# Designing a nanobody for an acidic helix and its surroundings

How does a binder grip a surface where charged and oily side chains lie side by side? Glutamates need water or polar partners, while leucines and isoleucines favor being covered. This site mixes both kinds across helices, a strand and loops. The target is a bacterial tRNA (guanine-N(1)-)-methyltransferase C-terminal domain-containing protein, and the binder is a nanobody.

Target sequence: MYLYIGLVHYPVYNKNSKIIASAITTVDLHDLSRLARTYNARKFFVITPLEDQQLLVEKVIRHWTKGYGARYNPNRKEAIELVAVSPSLEQTIEKITEFEGKTPLIIATDASKENGRYISYEKARSIVFNDDVVILIFGTAWGLDKTVLNQADYVLDPVSGRMGYNHLSVRAAAAIILDRLAGARL

Starting nanobody: QVQLQESGGGLVQAGGSLRLSCAASGRPVRFLINGWFRKAPGKEREFVAAIRWLVGTTYYADSVKGRFAFSRDNAKNTVYLQMNSLKPEDTAVYYCVATLKLSDEYPSESVYQYWGQGTQVTVSS

Predicted starting complex, target first:
């Protein structure tokens, strides 16, 4: 399994359908890095062009891998060690290509079912357990830009309940999706 | 590791149109930053256009803006440059270029890691 996780802060939509670079939240770093460790992802990329946000992420990594946080909570250190900062989706894909020797398949996530080539969770799970290199990308704010969704190899069906509510936070959506794709079951 | 091969150059009358092709190998074109440069006789090589496919951002030299446009075919892993309203001063050897690096200076030749061999475009008056 050659699974990577990307949290995309640019390009994403705000509530007014304008393309923005969203701000990093430290709770996302901690929760998604723990999910990445739990499901044996190889790296968790935080993707933002904003240098001040990149520096914020690097400070969090340093604190929990080498500073006081590392001595205080070694389990959190083990998770945070998977976090990598990248300025763009293009450079993220190139970094993964350098690590693995082949270009990753992009599986995108979308809260609405409007764009891209949708696949079932069953098919996506088979891809993840293949010899393929895969990056699973999540959008922040009001979701991934439509151009990014159209460039993905596949888009996952939205996580929804029986009554049509599908407005989960990225952390909750990632937990459900990662368990469906890489969790222990059968 | 990326290889680029241009085609579609030729002779065209002023006011006409031409579509250049650039077939890429080694990386999916949607993950590249693609561009075009051109060299006219007696002039230095100059920037024509660039695109970041993944996010849809385009850059055009002022001399071609509104007349030239990018498109692509993912199945053929090929980039196209549609050139409309051609002028005699567009006569040049056109080079397809690509990079994997993010940059603020896409008009600069030093940004581009991969270069094609060039295709001749001749615009007659």

All structures and changes in binding here come from a computer model's assessment of predicted interfaces, not from measurements. Numbering runs sequentially along each chain and follows no antibody scheme.

At the start, the nanobody's R27, R30 and R52 form salt bridges with target E94, D153 and E90, respectively. Its three binding loops, CDR1, CDR2 and CDR3, also supply nonpolar contacts. Mutations are always in the nanobody, and each trial is compared with the reference, the best design so far.

## CDR2 and CDR3 on either side of the site

### Trial 1: What does G56Y do in CDR2?

Prediction: The mutation is tolerated, with essentially no change. Glycine only grazes target T147, whereas tyrosine rests against it, and the backbone of binder L54 gains a hydrogen bond to the same threonine. These added contacts bring no clear benefit, so the starting design remains the reference.

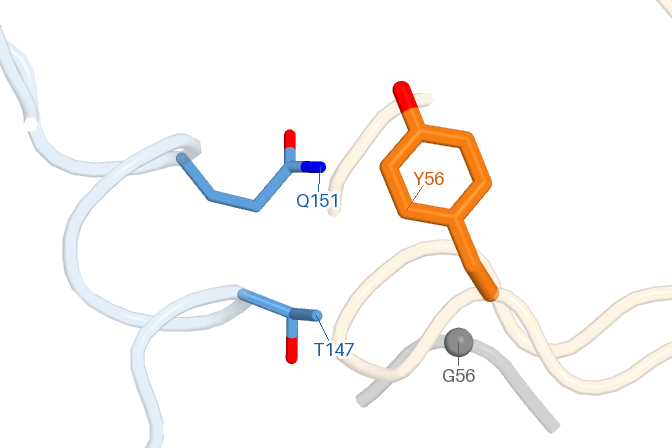
G56Y beside target T147 and Q151, with the old side chain in gray, the new one in orange and target residues in blue. In every panel, a dashed line is a polar contact in that particular model; the text goes by what most predictions agree on, which may be fewer bonds.

### Trial 2: What if G56Y is paired with L102Y in CDR3?

Prediction: The pair is strongly advantageous. Y56 again lies against target T147. Where L102 contacted target Q91, tyrosine reaches target P49, P87 and S88 and hydrogen-bonds to Q91 through its backbone. Binder I33 also meets target E90, and the backbone of binder V55 bonds to T147.

Aromatic rings often sit well against prolines. Since G56Y alone changes little, L102Y is the likelier source of the gain, although it may depend on its partner. Both mutations enter the reference.

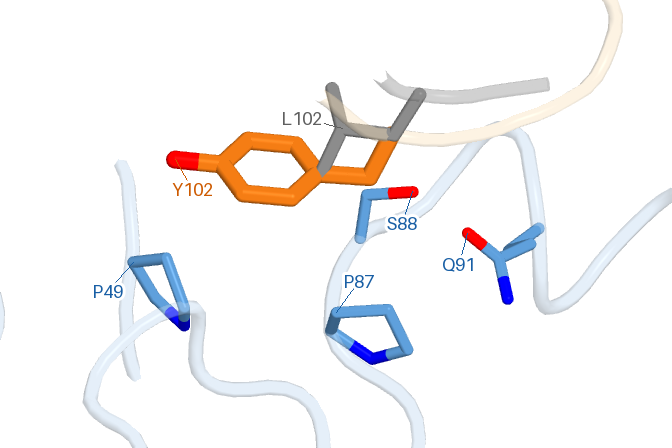
L102Y with target P49, P87, S88 and Q91.

### Trial 3: How do V55T and Y102Q fare together?

Prediction: They are severely damaging, and the model cannot place the variant reliably. In the reference, V55 in CDR2 touches target P11, and Y102 lies against target P49, P87 and S88. Threonine swaps a methyl for a hydroxyl, and glutamine gives up the ring. Less nonpolar surface against prolines is a plausible cause, but the two effects cannot be separated. Neither mutation is kept.

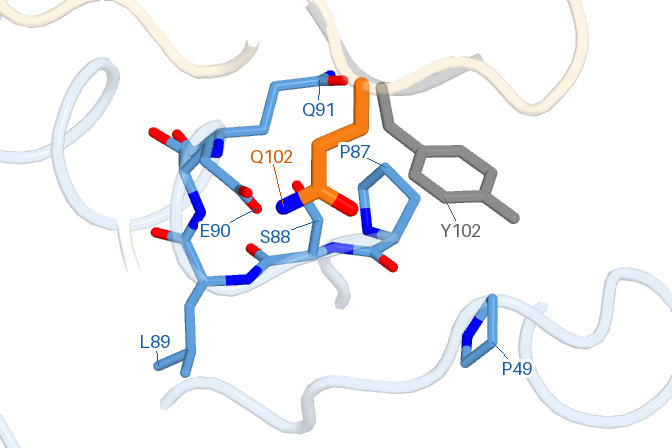
Y102Q, laid onto the reference pose, near target P49 and P87 through Q91.

### Trial 4: What follows from L100W in CDR3?

Prediction: This mutation is advantageous. Leucine contacts target E94, while tryptophan spans both Q91 and E94, about a helical turn apart. Glutamine and glutamate have hydrocarbon stems beneath their polar tips, and a broad ring can probably cover these while leaving the tips in water. W100 joins the reference.

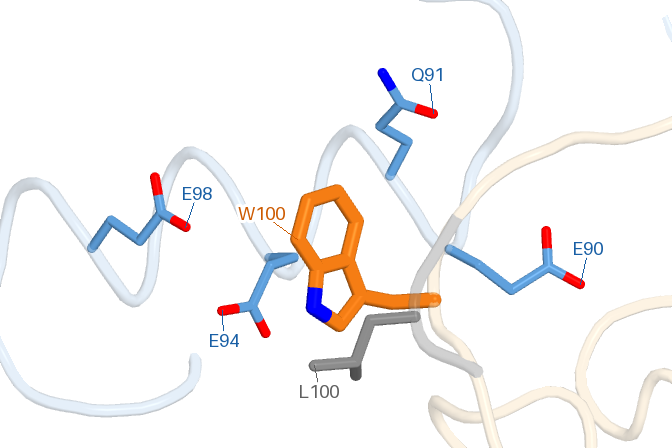
L100W alongside target E90, Q91, E94 and E98.

### Trial 5: What happens with L54V in CDR2 and S108D in CDR3?

Prediction: The combination is heavily damaging. Valine retains leucine's contacts with target L89 and E90, but the backbone of binder V55 loses its hydrogen bond to target T147. Position 108 has no lasting target contact as serine or aspartate. A shorter side chain at 54 or extra negative charge near an acidic site could each be responsible. The reference stays as it is.

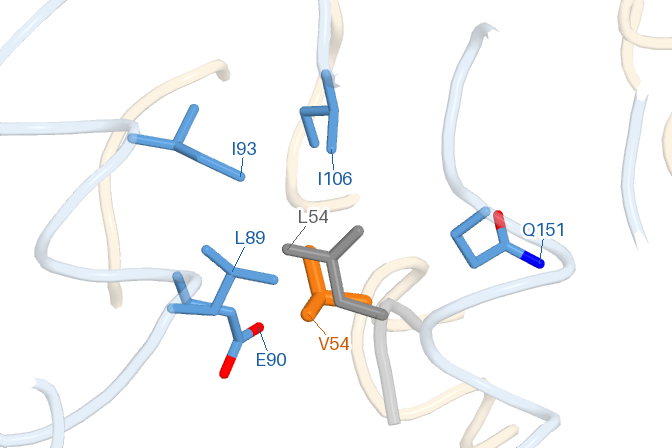
L54V among target L89, E90, I93, I106 and Q151.

## CDR1 and CDR2 around the helix and strand

### Trial 6: What is the effect of R27S with F31R in CDR1?

Prediction: Severe damage results, with no dependable binding pose. In the reference, R27 forms a salt bridge with target E94 and touches T97, while F31 covers target I93, T103 and I106. Serine cannot make that salt bridge, and arginine brings a charge to a largely oily patch. Either could explain the result, and both are dropped.

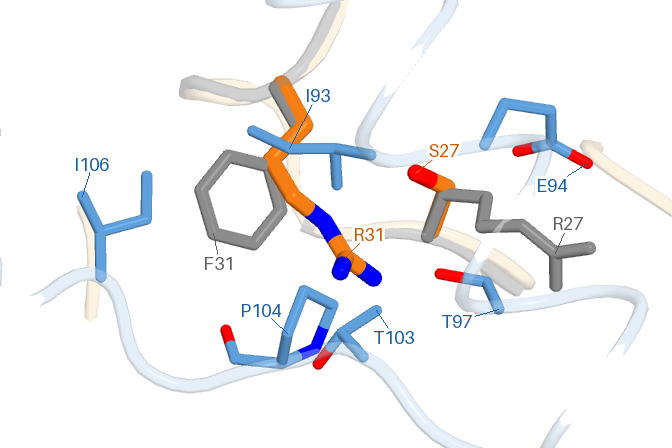
F31R and R27S, laid onto the reference pose, near target I93, E94, T97, T103 and I106.

### Trial 7: What does L54V do alone?

Prediction: By itself it is strongly damaging, so the loss in trial 5 does not require S108D. Valine still touches target L89 and E90. The backbone hydrogen bond to target T147 moves from binder position 55 to 54, and binder R52 adds packing against E90.

The contacts alone hardly account for so large a loss. Valine is shorter and branches closer to the backbone, so it may fill the space less well or reshape the loop. L54 stays.

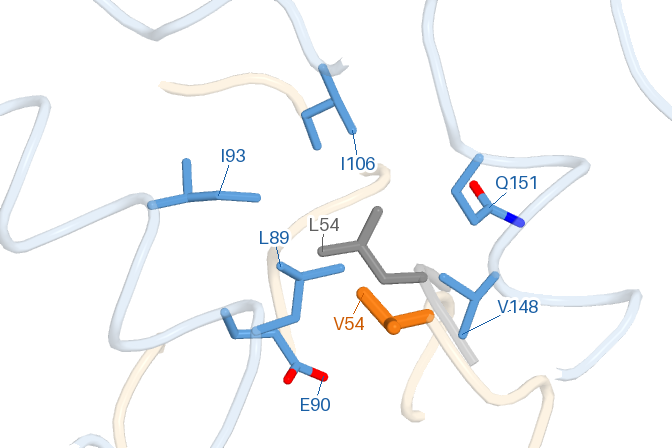
L54V with target L89, E90, I93, I106, V148 and Q151.

### Trial 8: What comes of combining P28I, V29R and Y106T?

Prediction: The trio is advantageous. In CDR1, P28 touched target T103, whereas isoleucine meets target G101. Binder positions 29 in CDR1 and 106 in CDR3 have no persistent target contact before or after.

The nanobody shifts its pose. Its R27 leaves target E94 and T97 and hydrogen-bonds to the backbone of target E100 and G101. Its R30 loses a bond to the backbone of target Q151 but gains one from its own backbone to target T103. Removing proline may free CDR1 to follow this target loop, though no single mutation can be credited. All three are carried forward.

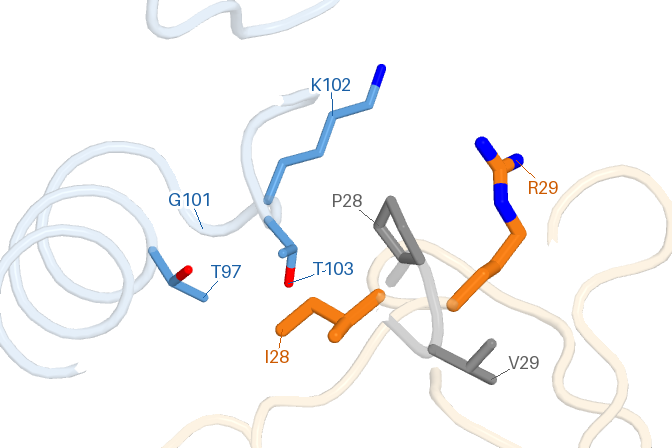
P28I and V29R near target T97, G101, K102 and T103, with the old binder laid onto the new pose.

### Trial 9: How does the interface respond to L32Q in CDR1?

Prediction: The change is severely damaging and leaves the binding pose unresolved. L32 lies against target E90 and I93. Glutamine is not far from leucine in size, but its amide needs hydrogen-bond partners that an isoleucine side chain cannot offer. This suggests that the spot calls for a nonpolar residue, and L32 is retained.

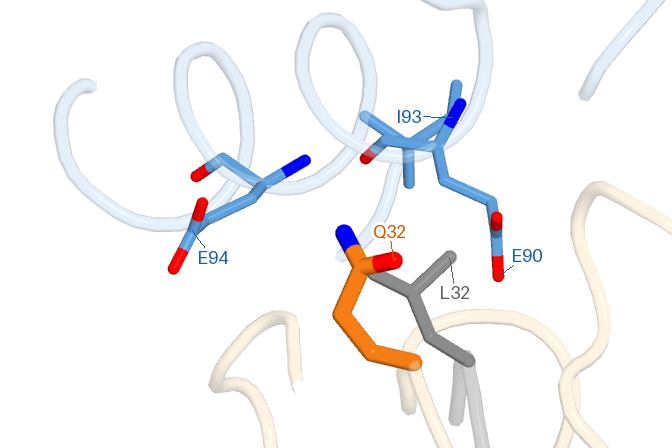
L32Q, laid onto the reference pose, beside target E90, I93 and E94.

## The three loops along the acidic helix

### Trial 10: What do L54F, W100L and Y102L do together?

Prediction: The set is heavily damaging. L54 contacts target L89, E90 and I106, while phenylalanine loses L89 and adds I93 and Q151. W100 covers target E94, T97 and E98 in the current pose, but leucine reaches only T97. Y102 now lies on target E90 and Q91 with a backbone hydrogen bond to E94, all of which leucine preserves.

Binder R27 also loses its bond to target E100. Reduced helix coverage at position 100 may contribute, but the three effects are entangled. None of the mutations is adopted.

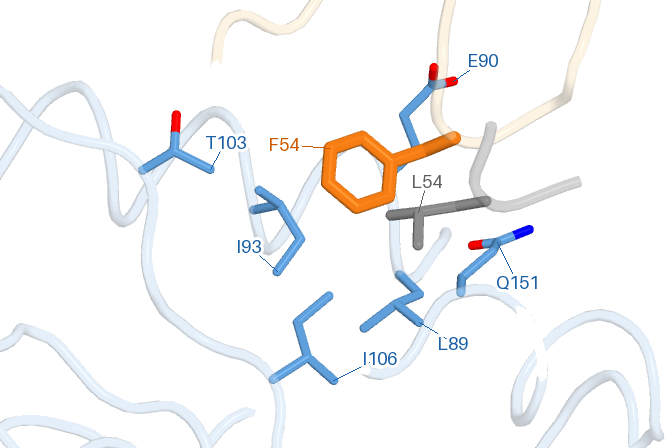
L54F among target L89, E90, I93, T103, I106 and Q151.

### Trial 11: What about Y56G together with W100L?

Prediction: Here the damage is large. Position 56 only brushes target T147 with either residue. Leucine at 100 gives up tryptophan's broad helix contact and merely skims target E94 and T103. Binder R27 and R30 lose their hydrogen bonds to target E100, G101 and T103, while binder R30 and W53 gain contacts with target Q151.

Trials 1 and 4 make W100L the stronger suspect, although both used the earlier pose. The reference is unchanged.

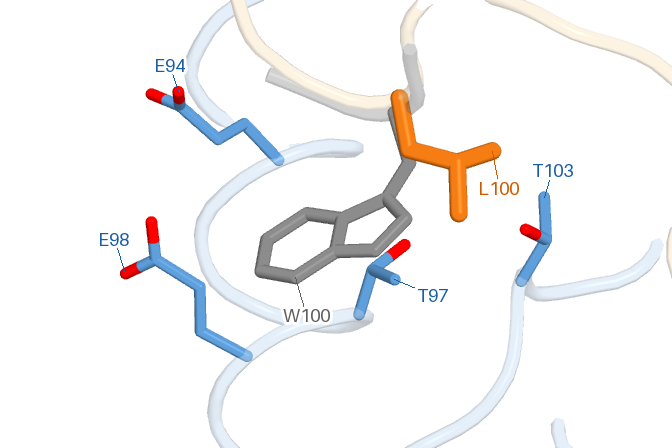
W100L near target E94, T97, E98 and T103.

### Trial 12: What does L54F do alone?

Prediction: It is strongly damaging. Phenylalanine keeps leucine's contacts with target L89, E90 and I106 and adds I93 and Q151. Elsewhere, binder I28 and R30 gain contacts, but binder V55 leaves target E90 and binder R27 loses its bond to target E100.

The ring may wedge its neighbors out of position. With both smaller valine and larger phenylalanine faring poorly, this space seems to select for shape as well as oiliness. Leucine remains.

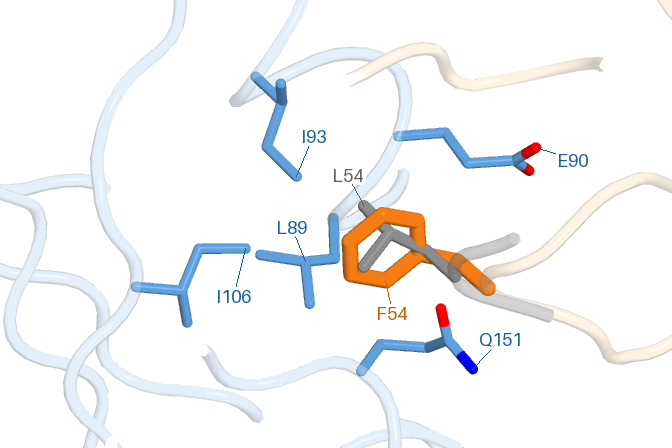
L54F with target L89, E90, I93, I106 and Q151.

### Trial 13: How do I28P, V55T and Y102L behave as a group?

Prediction: Together they are severely damaging. Proline loses I28's contact with target G101, and binder R27 loses its bonds to target E100 and G101. Threonine only grazes target E90, where V55 sat firmly. L102 keeps tyrosine's helix contacts and adds packing on target E94.

The weakened CDR1 attachment fits the idea that proline constrains this loop, but any of the three could contribute. All are set aside.

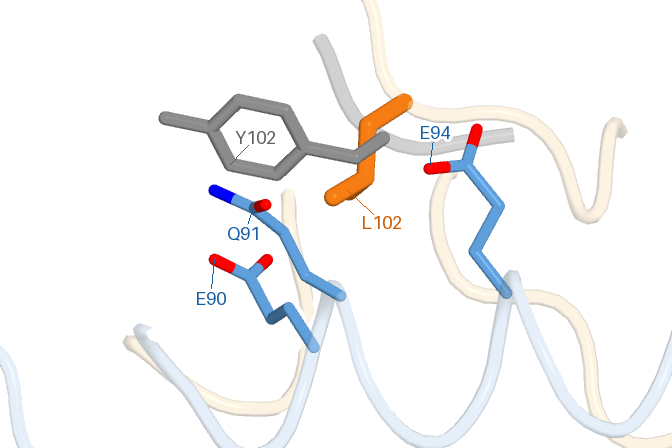
Y102L beside target E90, Q91 and E94.

### Trial 14: What results from R29S with W100L?

Prediction: This pair is heavily damaging. Position 29 has no stable target contact with either residue. Leucine at 100 touches only target T97, giving up E94 and E98, and binder R27 loses its bond to target E100. Reduced helix coverage agrees with trial 4, although removing a positive charge near an acidic surface may also matter. The reference stands.

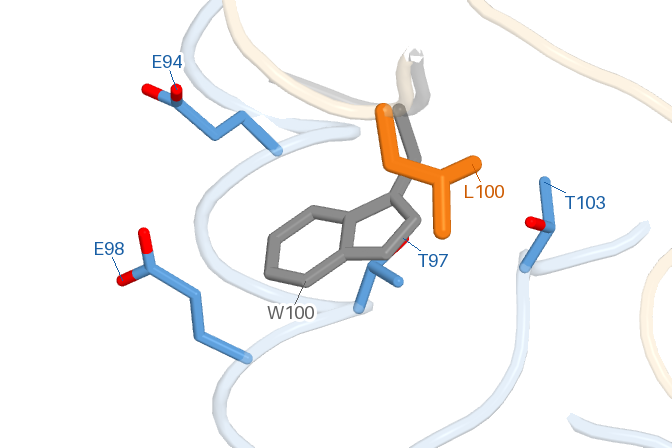
W100L against target E94, T97, E98 and T103.

### Trial 15: What is the effect of R52S in CDR2?

Prediction: The mutation is severely damaging, and no convincing pose emerges. R52 forms a salt bridge with target E90, which binder L32, L54, V55 and Y102 also contact. A glutamate so closely surrounded probably needs a countercharge, and serine is short and neutral. R52 is kept.

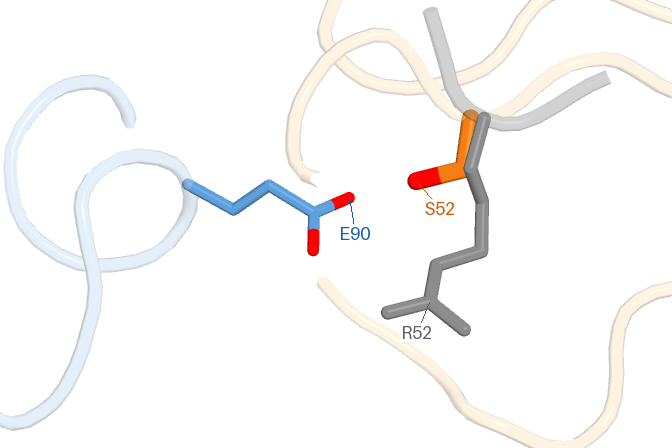
R52S, laid onto the reference pose, near target E90.

## The assembled interface

The best design is the one from trial 8, carrying P28I, V29R, G56Y, L100W, L102Y and Y106T. It is predicted to be strongly advantageous over the start, and its interface is modelled with confidence.

Final nanobody: QVQLQESGGGLVQAGGSLRLSCAASGRIRRFLINGWFRKAPGKEREFVAAIRWLVYTTYYADSVKGRFAFSRDNAKNTVYLQMNSLKPEDTAVYYCVATWKYSDETPSESVYQYWGQGTQVTVSS

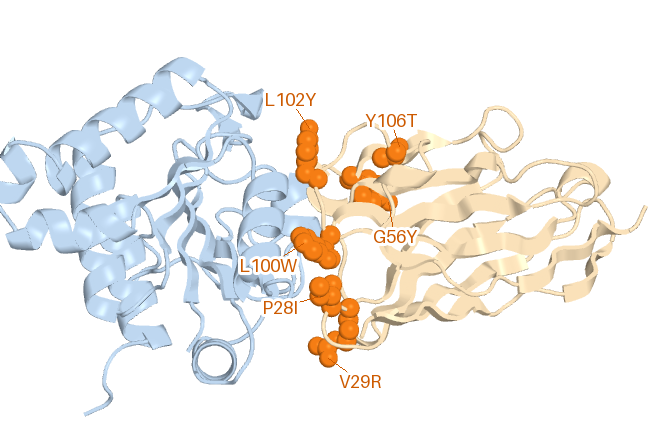
The whole final complex, with the target in pale blue, the binder in pale orange and side chains that differ from the start as orange spheres.

## What this target wants from a binder

The predictions favor a positive partner for target E90, supplied by binder R52, with nonpolar side chains close by: leucine at 32 against target I93, and leucine at 54 against target L89 and I106. Along the acidic helix, they favor tryptophan at 100 over target E94, T97 and E98 and, on less direct evidence, tyrosine at 102 beside target Q91.

At the edge, the favored pose has binder R27 and I28 following the target loop around G101, binder R30 pairing with target D153, and framework R72 bonding to target Q151. None of these contacts is tested in isolation.

The clearest things to avoid are losing the charge at binder position 52, putting a polar side chain at 32, and shrinking or enlarging L54. Leucine at 100 is also disfavored, while threonine at 55 and arginine at 31 are suspect only as parts of combinations. Across these predictions, complementary shape and charge appear to matter more than simply touching more of the target.